Mutating a minibinder against Sulfoacidibacillus arginine decarboxylase

The target is arginine decarboxylase from Sulfoacidibacillus, possibly a single domain of it.

Target sequence: MTFIHDIQEGVRHGIELEETSSETCICSVVTHEVTMYCNTLDDTETLHREIPEIAQHALIGVIFSRVPLHSFAVSETTRGVLHGLVCAGLDVSYVTRSVSQGIREALSLYDRYSPEMEQAIHQGVQQALRDLGMKRLEDDQALDLPGYFVNQTATFGLARF

Starting minibinder: DAARSREEGRRVYRLYRALLYLAKELSGDPVSPELRQRIFNIFLPVARRLKRENRERRRRERR

The predicted pose of the binder on its target:
């Protein structure tokens, strides 16, 4: 039995701590849970092998939450997993396919996969790449501080208003 | 060893989640995005340090 189920419960519960069960918290909650889980792994190769399952369990947490599983929720989950993996030290360019595959597998497992949901996965990947392009440019010029992601709140939860 | 390393990391993760639960219970209000970020910022360096120390220990043990 692995710790990976902890991601699922952490995501579900993190969303439900919000009184309104809002889609706007999904990216931030998923980012934090994935980051914390990845830091329980002491081996980068193990982390790479687990990426599809990490993404799968993150989406399953969203599926079991009170938030309706609309395309925006899938997009924000995909985006959040990518942010979490990068926060844990991985290069986004090497992980997008594995994340997409895990999300696709979770959707298929619950009979929710469709062309619309495939587009939602793609949109989540594209938004994460856009976010991280900005992050990478700022890192070239900024100090390496743990709170840097907090200064991008418009990216994680408010950009959709 | 690997089992002990995973247990230590899992304990930090579970403390992080427990603090989120406690924050809601004490305040009676939903956990704000700012509070969630502050809690995350407290635990992230601890989790990263533990991961680094465990990785260094594994490398020494393989030699």
């Amino acid at each position: 039995m692995t710790f990976i189920h902890d991601i699922q419960e952490g995501v579900r519960h993190g969303i439900e701590l919000e009184e309104t069960s809002s889609e706007t918290c999904i990216c931030s909650v998923v980012t934090h849970e994935v980051t914390m889980y990845c830091n329980t792994l002491d081996d980068t190769e193990t982390l790479h092998r687990e990426i599809p399952e990490i993404a799968q369990h993150a989406l399953i947490g969203v599926i079991f939450s009170r938030v309706p599983l609309h395309s925006f929720a899938v997009s924000e989950t995909t985006r959040g997993v990518l942010h979490g993996l990068v926060c844990a030290g991985l290069d986004v360019s090497y992980v997008t396919r594995s994340v997409s595959q895990g999300i696709r597998e979770a959707l298929s497992l619950y009979d929710r996969y469709s062309p619309e949901m495939e587009q939602a996965i793609h949109q989540g990947v594209q938004q994460a790449l856009r976010d991280l392009g900005m992050k990478r440019l700022e890192d070239d010029q900024a100090l390496d501080l743990p709170g840097y992601f907090v200064n991008q709140t418009a990216t994680f939860g408010l950009a959709r208003f | 060893d690997a089992a002990r390393s995973r247990e230590e990391g899992r304990r930090v993760y579970r403390l992080y989640r427990a603090l989120l639960y406690l924050a809601k219970e004490l305040s009676g209000d939903p956990v704000s995005p700012e509070l969630r970020q502050r809690i995350f910022n407290i635990f992230l360096p601890v989790a990263r340090r533990l991961k680094r120390e465990n990785r260094e220990r594994r490398r020494r043990e393989r030699r």

All structures here are computed rather than measured, so every effect on binding is a prediction.

The first variant, E7L, changes Glu7 in the binder's first helix, which has no steady contact with the target. When E7L is introduced, the predicted complex is about as tight as before. Leucine finds no steady partner either, so its hydrophobic surface probably has little to bury. The starting design stays.

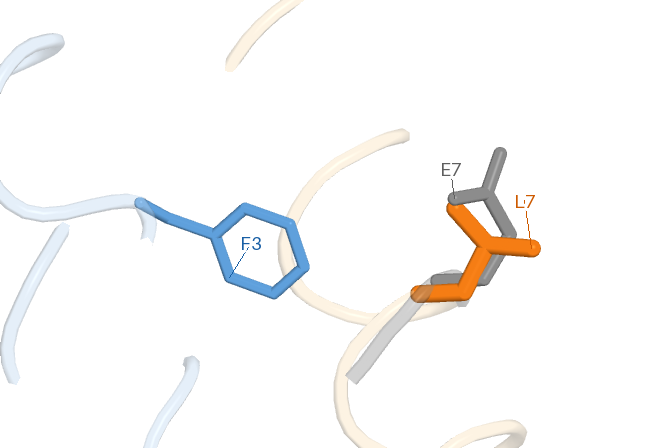
E7L beside target Phe3, with the old side chain in gray, the new one in orange and target residues in blue. Here and below, any dashes link polar atoms that lie close in one sampled model; a bond that most other predictions lack is treated as absent in the text.

A47L changes Ala47 in the binder's second helix, which rests against target Met36. Our model suggests that A47L enhances recognition of the target. Leucine keeps Met36 and also reaches target Asn39 and Thr40, apparently filling space that alanine's methyl group leaves empty. Nearby, binder Leu44 settles against target Thr35. A47L is carried forward.

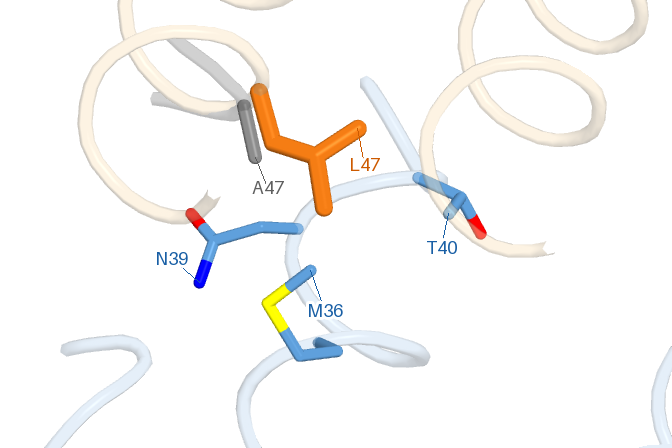
A47L with target Met36, Asn39 and Thr40.

P33N+K51L alters the second helix, where Pro33 grazes target Glu18 and Lys51 lies against target Asp42. When the pair is introduced into the best design so far, predicted binding is greatly weakened. Asn33 still only grazes Glu18, while Leu51 lies against target Asn39. Losing a positive charge near Asp42 could hurt, as could losing proline's rigidity at the start of the helix, but the effects cannot be separated. Neither mutation is kept.

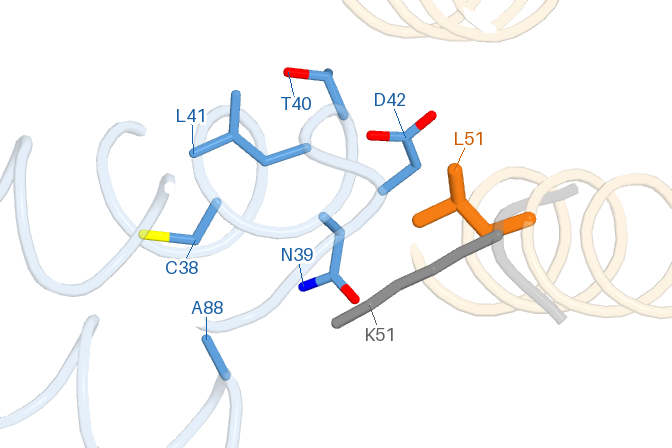
K51L with target Asn39, Leu41, Asp42 and their neighbors.

Y13W replaces Tyr13 in the first helix, which touches target Phe3, Asp6 and Met36 and hydrogen-bonds to Glu33 and the Asp6 backbone. The predicted affinity of this variant comes out ahead of the best design so far. Tryptophan keeps a hydrogen bond to Glu33 and fits against Asp6, Ile7, Met36 and Tyr37. Its larger ring likely covers this partly hydrophobic patch more fully while still offering a hydrogen-bond donor. Y13W joins A47L.

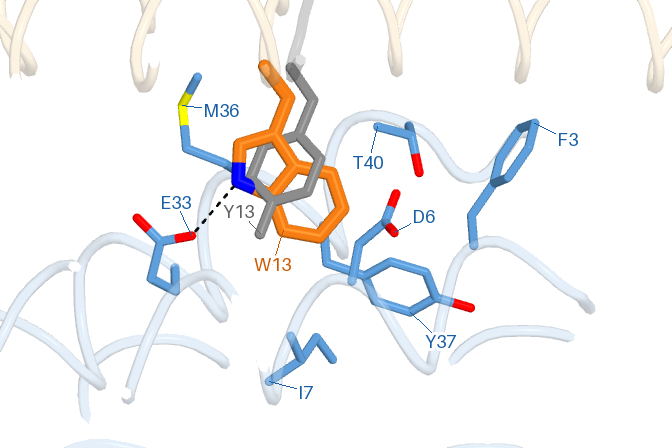
Y13W among target Asp6, Ile7, Glu33, Met36 and Tyr37.

A2R+E7Q changes the start of the first helix, where Ala2 brushes target Asp42 and Glu7 now brushes target Phe3. Per the model, the pair probably boosts affinity. Arg2 forms salt bridges with target Asp42 and Asp43, the binder's existing Arg6 does likewise, and Gln7 rests on Phe3. Adding a positive charge and removing a negative one plausibly suits this acidic loop, though neither mutation can be credited alone. Both are carried forward.

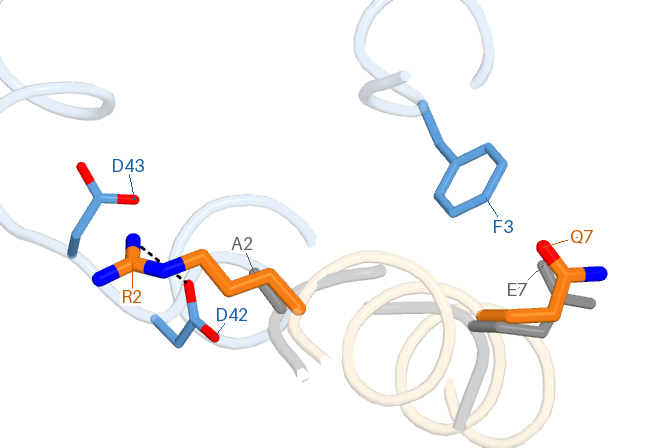
A2R and E7Q with target Phe3, Asp42 and Asp43.

R6F+F43Y replaces binder Arg6, which pairs with target Asp42 and Asp43, and Phe43 in the second helix, which only skims target Met36. With these mutations, the modeled complex is weaker. Phe6 trades the salt bridges for contact with target Phe3, Thr40 and Leu41, while Tyr43 remains marginal. The lost charge pairing is a possible cause, but this variant does not isolate it. The pair is dropped.

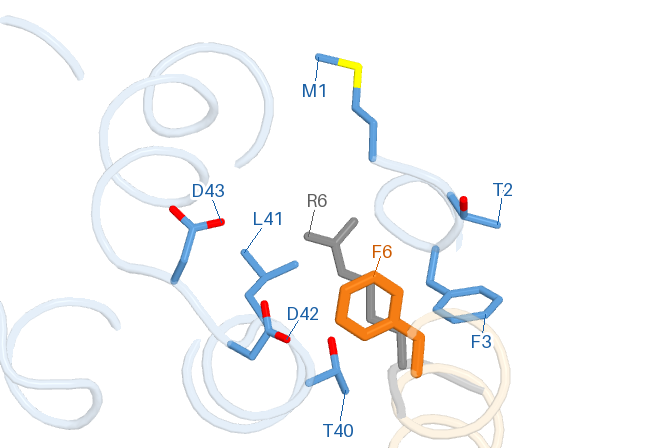
R6F with target Phe3, Thr40, Leu41, Asp42 and Asp43.

R48Q changes Arg48 in the second helix, which hydrogen-bonds to the backbone of target Cys87. Our model suggests that R48Q has little effect on recognition. The shorter glutamine loses that bond and just reaches target Asn39. The bond may add little because water can satisfy the same groups. Arg48 stays.

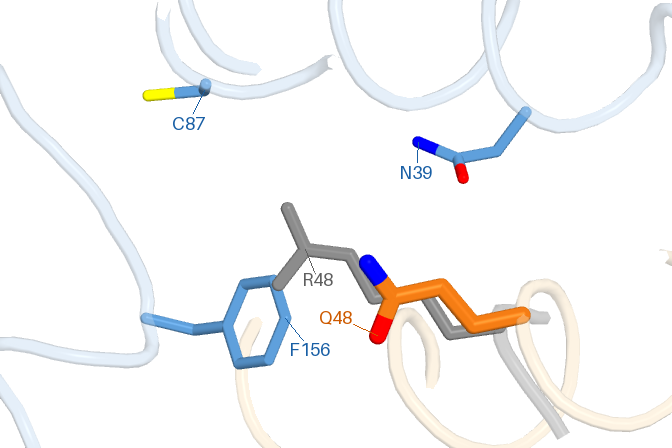
R48Q near target Asn39, Cys87 and Phe156.

R14M replaces Arg14 in the first helix, a salt-bridge partner of target Asp6. In the best design so far, it leaves predicted binding essentially unchanged. Methionine still lies against Asp6, and binder Arg10 already offers that aspartate a positive charge, which may make Arg14 dispensable. R14M is not adopted.

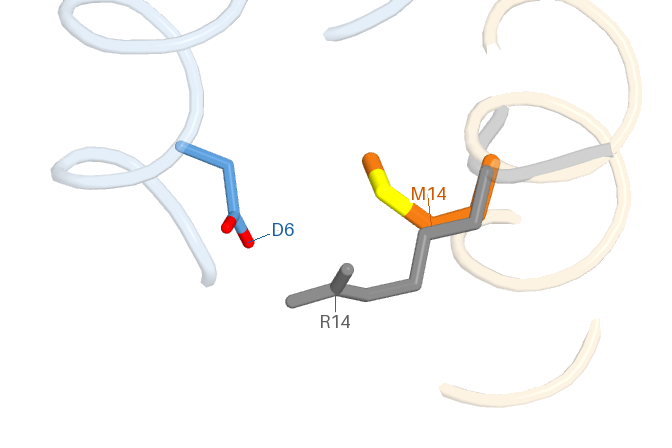
R14M beside target Asp6.

R36Y+L44S alters the second helix. Arg36 forms a salt bridge with target Glu18, hydrogen-bonds to Ser28 and His32, and touches Val29, while Leu44 sits against target Thr35 and Asn39. This variant's predicted affinity comes out far behind the best design so far. Tyr36 still contacts the site and hydrogen-bonds to target Glu33, but arginine's polar network is gone, and the small Ser44 hardly reaches its neighbors. Either loss could explain the drop, and both mutations are discarded.

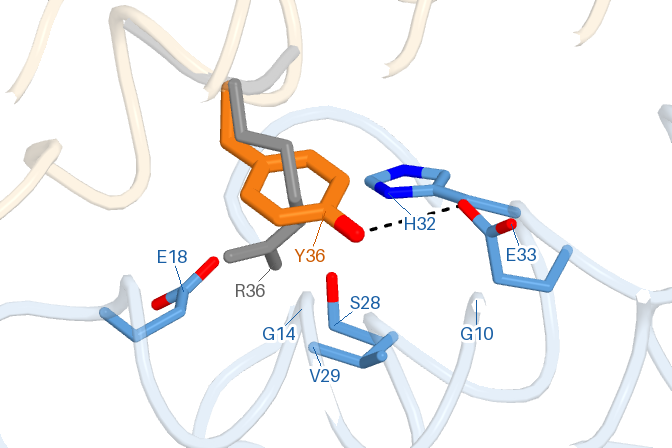
R36Y with target Glu18, Ser28, Val29, His32 and Glu33.

N41D changes Asn41, a second-helix residue with no lasting target contact. Per the model, it probably does not alter affinity. Aspartate also makes no steady contact, so its charge is presumably too distant to matter. Asn41 is retained.

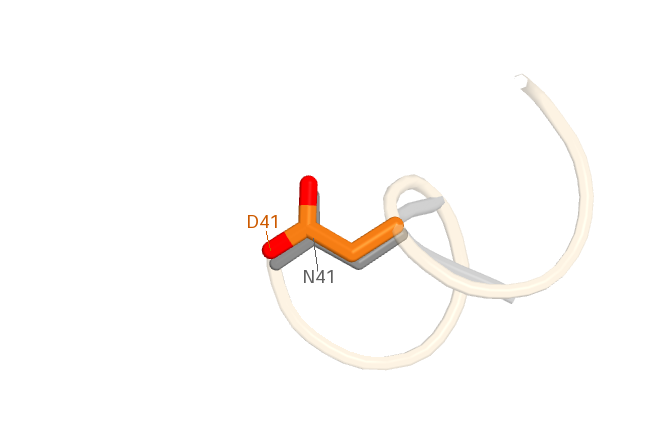
N41D, with no target residue close enough to be drawn.

L19A+F43Y changes Leu19 in the first helix, which has no steady target contact, and Phe43, which skims target Met36. With both introduced, the computed complex is about as tight. Ala19 gains no partner, and Tyr43 skims Met36 as phenylalanine does. This tolerance of F43Y suggests that R6F was the costly part of the earlier pair. The best design so far is unchanged.

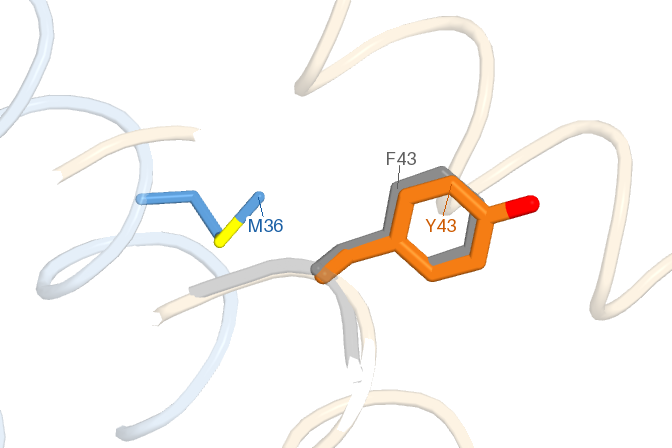
F43Y beside target Met36.

W13H+S32Y replaces binder Trp13, which contacts target Asp6, Ile7, Glu33, Met36 and Tyr37, and Ser32 in the binder's loop, which brushes target Glu18. Our model suggests that the pair severely hinders recognition. The variant cannot be placed reliably on the target, so its contacts are unknown. Histidine may be too small and polar for the tryptophan's site, but a bulky tyrosine in the loop could also contribute. Neither is kept.

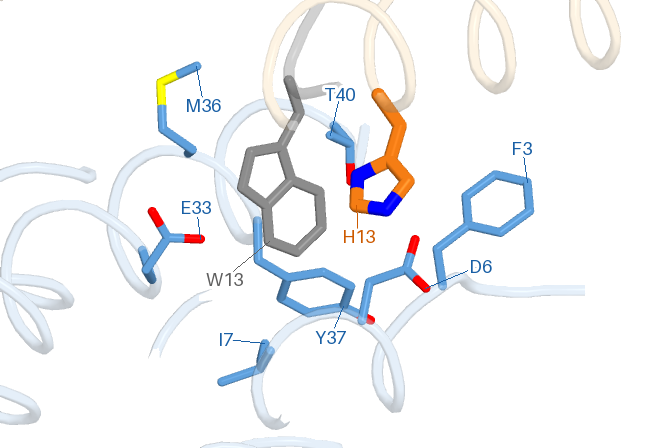
W13H, laid onto the earlier design's pose, with target Asp6, Ile7, Glu33, Met36 and Tyr37.

L47I changes binder Leu47, which sits against target Met36, Asn39 and Thr40. When it is introduced into the best design so far, predicted binding is weakened. Isoleucine loses Thr40, the binder shifts, and its Arg2 and Arg6 lose their salt bridges to target Asp43. Isoleucine is the same size as leucine but branches closer to the backbone, so shape appears to matter as well as bulk. Leu47 stays.

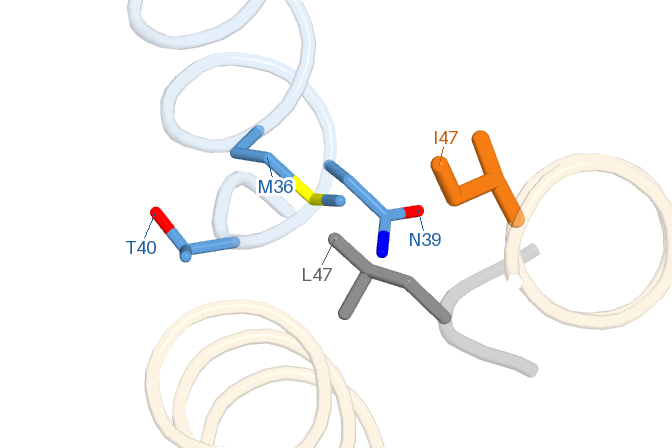
L47I with target Met36, Asn39 and Thr40.

G9Y+L19A alters the first helix, where Gly9 is just within reach of target Thr40 and Leu19 has no steady partner. The predicted affinity comes out even with the best design so far. Tyr9 rests on Thr40, and binder Arg6 and Lys51 gain hydrogen bonds to the target backbone. However, Arg6 loses its salt bridges and Arg2 loses the one to target Asp43, so gains and losses may cancel. The pair is not adopted.

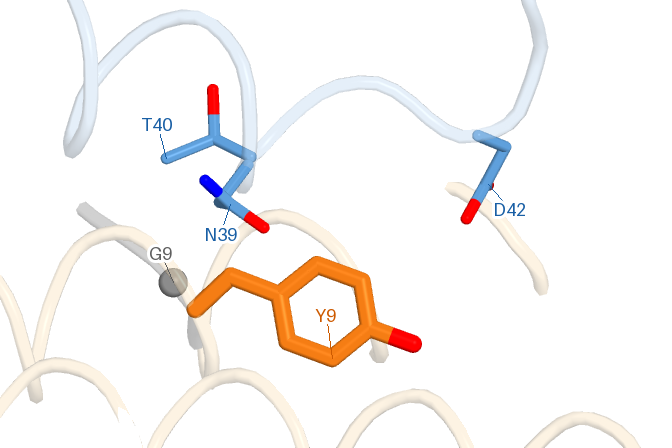
G9Y with target Asn39, Thr40 and Asp42.

K24R changes Lys24 in the first helix, which lies against target Leu17. Per the model, it probably leaves affinity about the same. Arginine keeps that contact and adds a hydrogen bond to the backbone of target Glu16, which may be too exposed to contribute much. Lys24 remains.

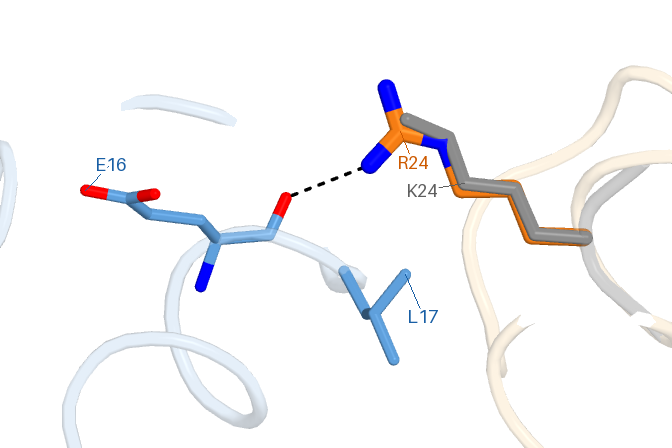
K24R with target Glu16 and Leu17.

R10Q+K51L replaces binder Arg10, which touches target Phe3 and forms a salt bridge with Asp6, and binder Lys51, which touches target Asn39 and hydrogen-bonds to the Leu41 backbone. With this pair, the predicted complex is weaker. Gln10 keeps Phe3 but offers Asp6 only a neutral hydrogen bond, and Leu51 loses the backbone bond and lies against target Asp42. Both mutations remove positive charge near aspartates. K51L has now appeared in two poorer variants, which casts suspicion on it, though it is never tested alone. The pair is dropped.

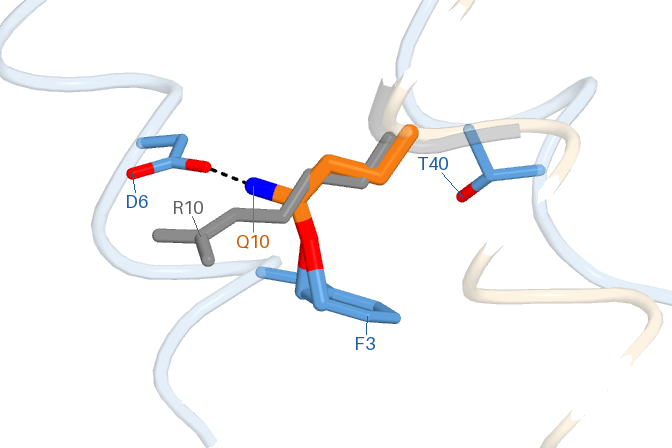
R10Q with target Phe3, Asp6 and Thr40.

R59A changes Arg59, late in the second helix, which has no steady target contact. Our model suggests that R59A does not appreciably affect recognition. Alanine finds no partner either, so charge here seems to matter little. It is not adopted.

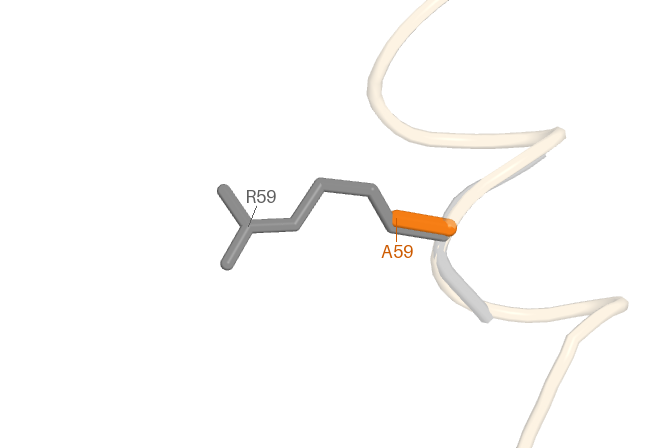
R59A, with no target residue near enough to be shown.

The best design overall carries A2R+E7Q+Y13W+A47L. It is predicted to bind far better than the starting design, and its interface is modeled with confidence.

Final sequence: DRARSRQEGRRVWRLYRALLYLAKELSGDPVSPELRQRIFNIFLPVLRRLKRENRERRRRERR

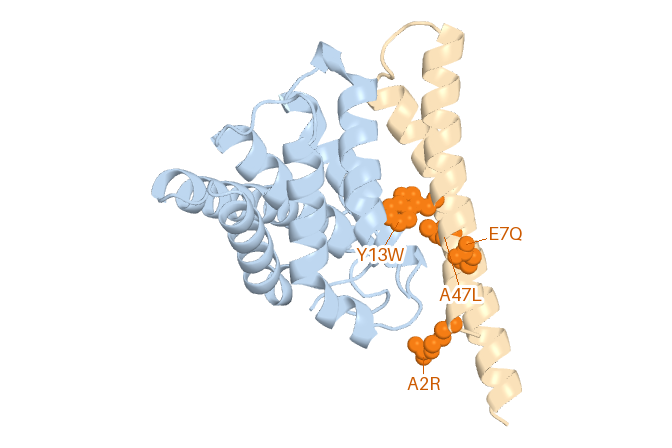
The final complex, with the target in pale blue, the binder in pale orange and the mutated side chains as orange spheres.

The predictions favor well-fitted hydrophobic side chains around target Met36. The clearest evidence is for tryptophan at binder position 13, covering Ile7 and Tyr37 while hydrogen-bonding to Glu33, and for leucine at 47, reaching Asn39 and Thr40 where alanine and isoleucine do less well. Binder Tyr16, Phe40 and Leu44 extend this packing, although none is tested alone.

Around that core, the predictions favor positive side chains facing the target's acids: binder Arg2 and Arg6 at Asp42 and Asp43, Arg10 at Asp6, Arg36 at Glu18, and Lys51 beside the Asp42 loop, along with a neutral Gln7 on target Phe3. These preferences come from paired mutations, so each is less certain. The models argue against shrinking the core residues or stripping those charges, and show little to gain from the substitutions tried at binder positions 14, 19, 24, 41, 43, 48 and 59.